Engineer: The target is a single-strand binding protein family protein from Sharpea, with the sequence MSSFVFIEGEVATMPDFEVLHSIHDDALMHIRVRRPFDDVPGRREYDLIPVTMWNGIGCEIRDRFEIGDRIKITGRLLNIEKQPLYEHYHVMIVRAHEYEKLE

The starting design is a 66-residue minibinder: MSAELRRRIERAAGPVRPELHGDPDGSSIIIVFTVEDDEPSDEGVELIKQAYRMTAAWYREQVRRQ

This is the structural model for those sequences.
Amino acid sequence: MSSFVFIEGEVATMPDFEVLHSIHDDALMHIRVRRPFDDVPGRREYDLIPVTMWNGIGCEIRDRFEIGDRIKITGRLLNIEKQPLYEHYHVMIVRAHEYEKLE
Amino acid sequence: MSAELRRRIERAAGPVRPELHGDPDGSSIIIVFTVEDDEPSDEGVELIKQAYRMTAAWYREQVRRQ
Repeated sequence: MSSFVFIEGEVATMPDFEVLHSIHDDALMHIRVRRPFDDVPGRREYDLIPVTMWNGIGCEIRDRFEIGDRIKITGRLLNIEKQPLYEHYHVMIVRAHEYEKLE
Repeated sequence: MSAELRRRIERAAGPVRPELHGDPDGSSIIIVFTVEDDEPSDEGVELIKQAYRMTAAWYREQVRRQ
């Protein structure tokens, strides 16, 4: 079973090449998306969606986008191991392989 | 998504489950397509992209009409 993810939102953070110091040469950025409903009635809410990509794609985004620009990301949903905390946090992350600047 | 497009995706990638999470003013959209095939063919992937475009267009029209 595989999940294809299409995100349209705003650049919230630029690609960061240092945060993921794994054996993969990946960059990490975040896209701001509005929630479909508010967690607290009457307050507008948004999420920061973590998106990873190869450093090459990260460099392209760094060179072509600014914070606040609209962006479309096409990618896959990655499974992130549960942290072994008593409440168990689940982290969803998107692996991008395509991007598009939206007007 | 049209019934014909859903059938084509199902032939290429197995049963498909679409999910849409859109902001009421249309400024943000997240669309997720979950298929049973772990590694869909290029044809299956292109059909899923077509489904995204149609679903996004449909959603934007719904927002415009409110």

How does it sit?

Analyst: All structures and changes in binding here are computed, with no measurement to confirm them. The binder's second strand, residues 28 to 35, pairs with target strand S2 to E8 through backbone hydrogen bonds. Its second helix covers target F4 and F6. The loop before the binder strand meets target R34 and R70, and the loop after it meets target M1.

Engineer: The first step is F33Y. Binder F33 pairs with the backbone of target F4 and rests against F6. What happens?

Analyst: The modelled interaction gets weaker. Tyrosine keeps both contacts, and binder Y52 now leans on target E8, so the contacts don't explain the loss. The added hydroxyl may be unwelcome in nonpolar surroundings.

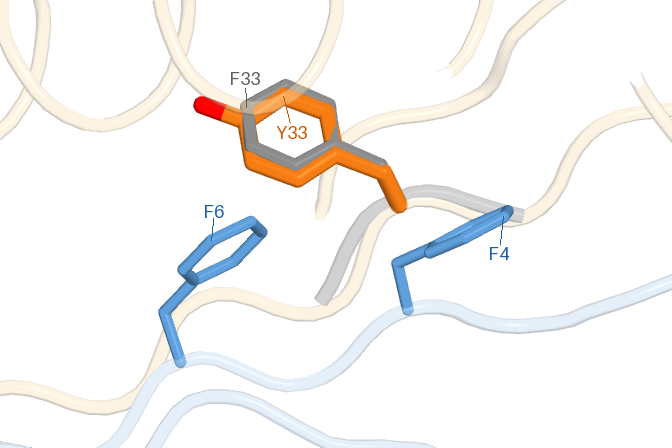
F33Y beside target F4 and F6, with the old side chain gray, the new one orange and target residues blue. Dashes in these pictures mark polar contacts in a single prediction; the description keeps to bonds found in a majority of the models.

Engineer: What about D23E/D25W/I30K? Binder D23 touches target R34, D25 forms salt bridges with R34 and R44, and I30 sits against I7, V33 and I49.

Analyst: That is predicted to be severely damaging, leaving no reliable pose. Removing an acid from the arginines or putting lysine in a hydrophobic patch could each be costly, but their effects can't be separated.

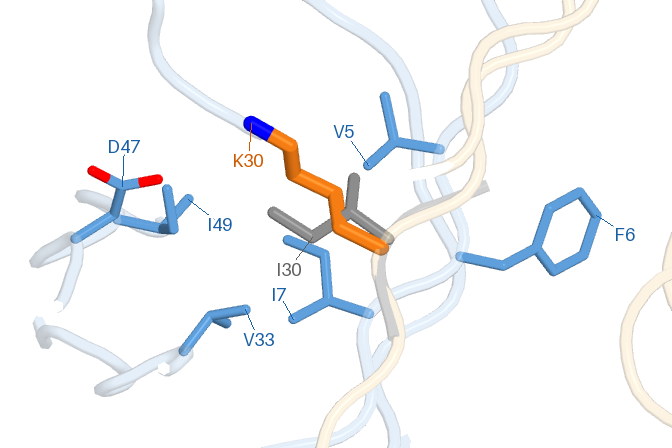
I30K among target V5, F6, I7, V33 and I49.

Engineer: Binder D38, in the loop after the strand, hydrogen-bonds to the backbone of target M1. How does D38F fare?

Analyst: Predicted affinity falls sharply, and the binder's placement becomes uncertain. A phenyl ring cannot make that hydrogen bond, and it may be too bulky here.

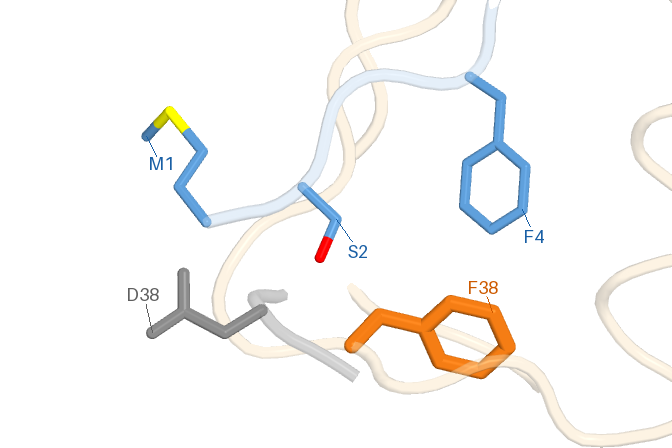
D38F near target M1, S2 and F4.

Engineer: On the helix, binder Y52 lies against target F6 and K72 and hydrogen-bonds to E8. What does Y52R do?

Analyst: The modelled interface deteriorates badly, with no trustworthy arrangement left. Arginine could in principle pair with E8, but it probably replaces the ring poorly against F6 and brings positive charge near K72.

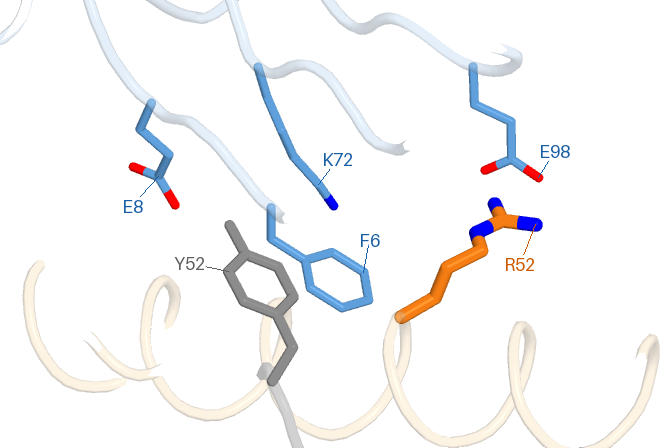
Y52R overlaid on the earlier pose, with target F6, E8, K72 and E98.

Engineer: Binder I31 makes backbone hydrogen bonds with target F6. And I31F?

Analyst: It is predicted to impair binding. The pairing holds, the new ring reaches F6, and binder D38 settles against target M1. However, binder V32 loses target V5 and binder F33 loses F6, suggesting that the larger residue disturbs its neighbors.

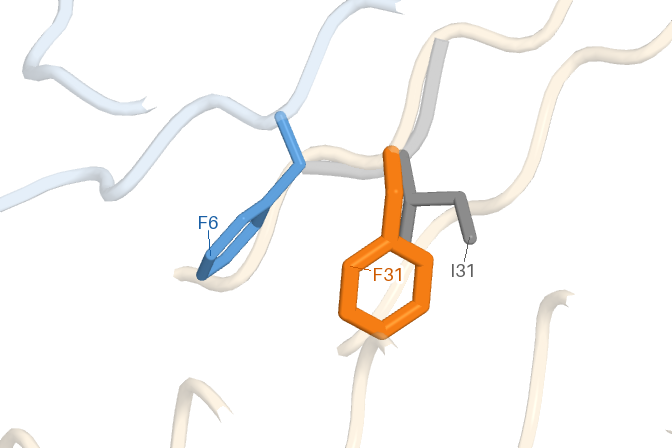
I31F beside target F6.

Engineer: Take D23L, at the loop position touching target R34.

Analyst: The modelled interaction gets much weaker, and no pose is convincing. Leucine is larger and nonpolar, which may suit neither the loop's shape nor its charged neighbor.

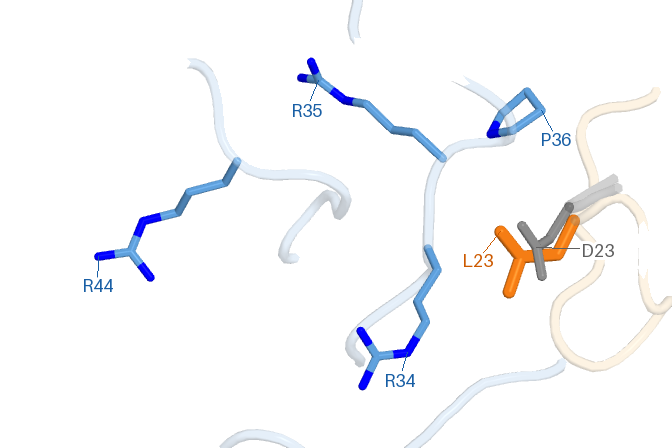
D23L near target R34, R35, P36 and R44.

Engineer: In the same loop, the backbone of binder S27 hydrogen-bonds to target R70. What comes of S27T?

Analyst: Predicted affinity rises, and this becomes the working design. The same bond remains, so the contacts offer no explanation. Threonine's branched side chain might steady the entry into the strand.

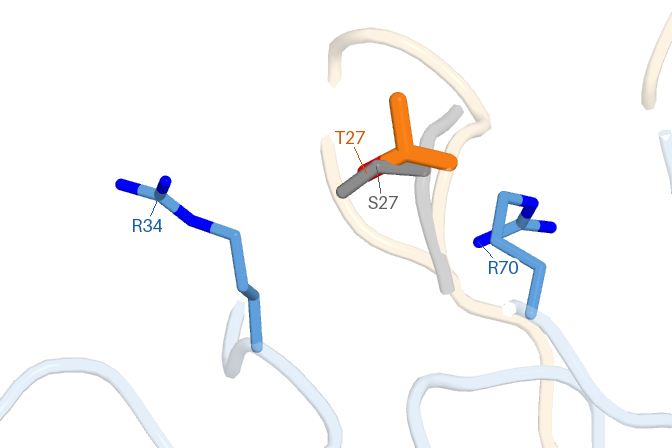
S27T with target R34 and R70.

Engineer: How about I48S? Binder I48 projects from the helix onto target F4 and F6.

Analyst: It is predicted to impair binding heavily, and the complex has no dependable pose. Small, polar serine probably leaves a gap over those rings.

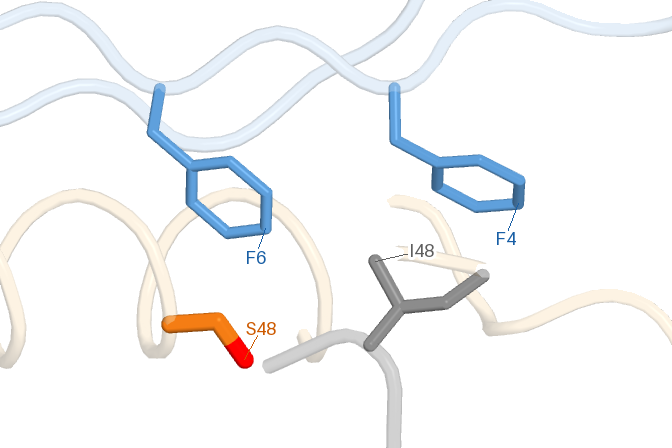
I48S overlaid on the earlier pose, with target F4 and F6.

Engineer: I29S/I31V/F33Y changes the binder strand where it pairs with target E8, F6 and F4, respectively. I29 also presses against E8, and F33 against F6. The result?

Analyst: Predicted affinity drops steeply, with the binding mode unresolved. F33Y was unfavorable alone, and shrinking both isoleucines may further weaken the strand's support, though each mutation's share is unknown.

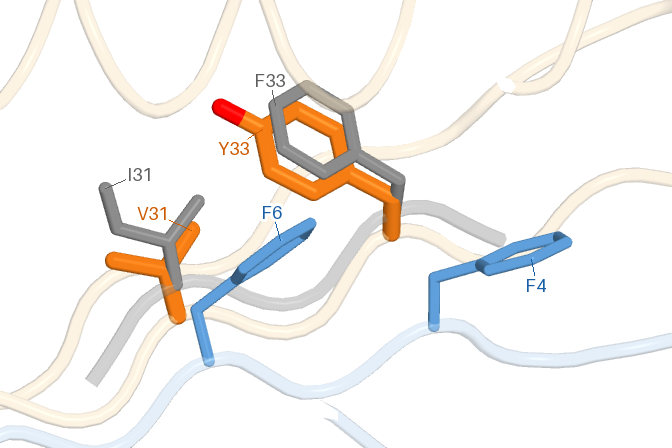
F33Y and I31V beside target F4 and F6.

Engineer: What does D23Y do in place of the aspartate touching target R34?

Analyst: The modelled interface deteriorates greatly. Tyrosine spreads across target V33, R34, R35 and P36, while binder S28 stops packing against R34. Touching more of the target doesn't help here; as with leucine, a larger, less polar residue may distort the loop.

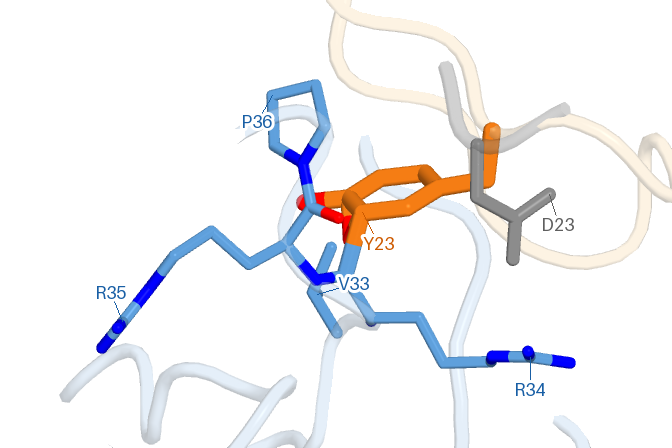
D23Y against target V33, R34, R35 and P36.

Engineer: Binder S28 begins the strand, touching target V33 and R34 and hydrogen-bonding to the R34 backbone. What about S28D?

Analyst: That is predicted to be advantageous, and it joins S27T in the working design. Aspartate keeps those contacts and adds a salt bridge to target R70. The charge pairing likely outweighs two drawbacks: binder R60 now lies near the similarly charged R70, and binder I29 no longer packs against target E8.

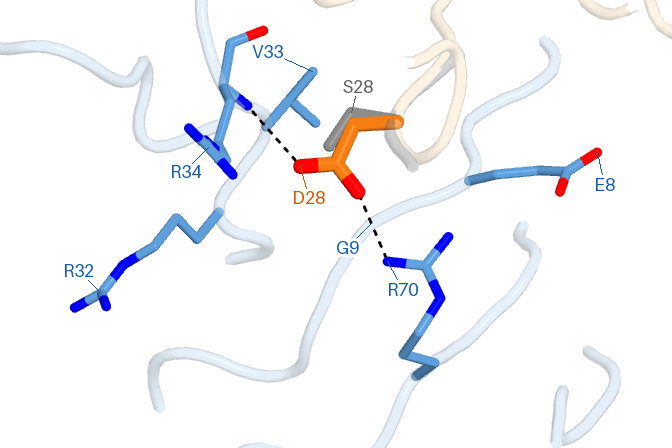
S28D with target E8, V33, R34 and R70.

Engineer: Now Y52Q, replacing the helix tyrosine that contacts target F6, K72 and E8.

Analyst: The modelled interaction gets far weaker, and the placement is in doubt. Glutamine, like arginine, can donate hydrogen bonds, so the shared loss suggests that the aromatic ring matters.

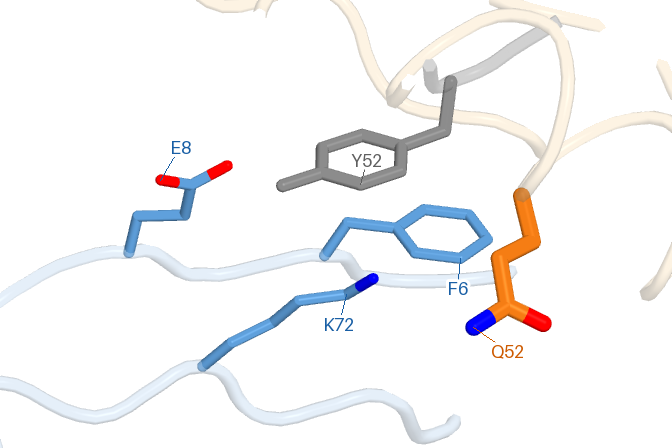
Y52Q overlaid on the earlier pose, with target F6, E8 and K72.

Engineer: Consider D23S/I29L/M54Q. Binder D23 touches target R34, I29 pairs with the E8 backbone, and helix residue M54 has no consistent target contact.

Analyst: The modelled interface improves, so all three enter the working design. S23 still touches R34, L29 restores packing against E8, and Q54 still makes no lasting contact. Binder D25 regains a salt bridge with target R34, and the D38 backbone bonds to target R76. A small polar residue may suit the loop, but no single mutation can take the credit.

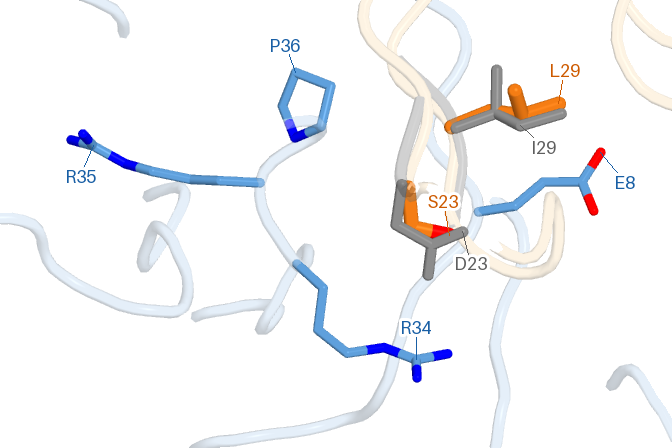
I29L and D23S with target E8, R34, R35 and P36.

Engineer: And F33L/D38E/R60K? Binder F33 meets target F4 and F6, D38 hydrogen-bonds to M1 and R76, and R60 forms a salt bridge with E8 while sitting near R70.

Analyst: The set is predicted to be tolerated, with essentially no change, and the working design stays. L33 keeps the old contacts, and binder I31 now packs against target F6. E38 trades the M1 hydrogen bond for packing and keeps the R76 bond. K60 holds E8 without approaching R70. These substitutions preserve hydrophobicity or charge, though gains and losses could be cancelling.

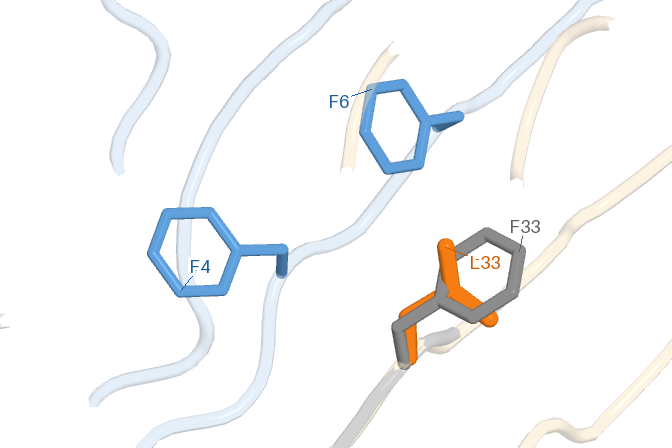
F33L beside target F4 and F6.

Engineer: S23D/T27S/D28S restores starting residues. In the working design, binder S23 touches target R34 and T27 hydrogen-bonds to R34 and R70. D28 forms salt bridges with both arginines, besides its V33 and R34 contacts. How does that go?

Analyst: Predicted affinity falls, so the reversions are dropped. D23 still touches R34, but S27 loses its bond to it. S28 keeps V33 and the backbone bond while losing the R34 packing and both salt bridges. Binder R60 moves clear of target R70, apparently too little compensation. This fits the earlier gains from S27T and S28D.

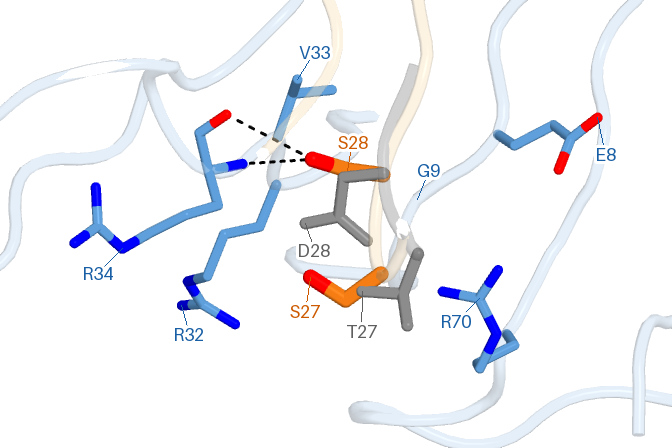
D28S and T27S with target E8, V33, R34 and R70.

Engineer: What about D25E/F33Y/I48K? Binder D25 forms a salt bridge with target R34, while F33 and I48 both contact F4 and F6.

Analyst: The combination is predicted to be highly damaging and yields no credible pose. Lysine on the aromatic patch is a plausible cause, given I48S, but F33Y was also unfavorable and D25E is never tested alone.

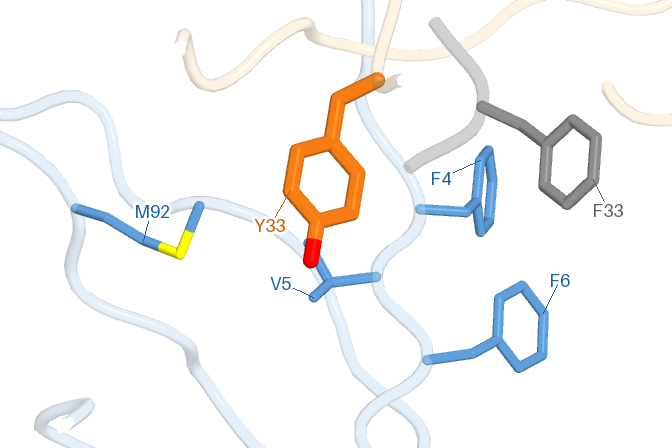
F33Y overlaid on the earlier pose, with target F4, V5, F6 and M92.

Engineer: Which design comes out best overall?

Analyst: The one carrying D23S/S27T/S28D/I29L/M54Q, which is predicted to bind far better than the start and has a confidently modelled interface. Its sequence is MSAELRRRIERAAGPVRPELHGSPDGTDLIIVFTVEDDEPSDEGVELIKQAYRQTAAWYREQVRRQ

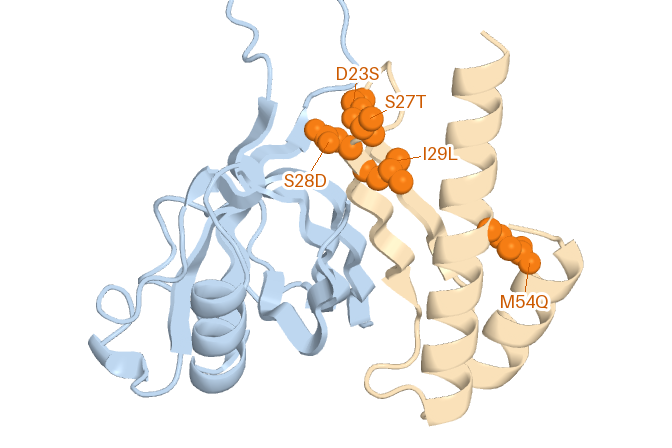
The final complex, with the target pale blue, the binder pale orange and side chains that differ from the start as orange spheres.

Engineer: So what does this target want from a binder?

Analyst: The predictions favor a strand paired along target S2 to E8, with nonpolar cover over F4 and F6. That means isoleucine at binder 48, tyrosine at 52, and phenylalanine or perhaps leucine at 33. The best design also keeps aliphatic residues at 29 and 31, and I30 against target V33 and I49.

Around target R34 and R70, they favor polar and acidic binder residues: threonine at 27 and aspartate at 28, alongside the retained D25 and a small polar residue at 23. An acid at 38 appears to suit target M1, and a basic residue at 60 pairs with E8.

They disfavor large, less polar residues at 23, phenylalanine at 31 or 38, tyrosine at 33, polar replacements at 48, and losing the ring at 52.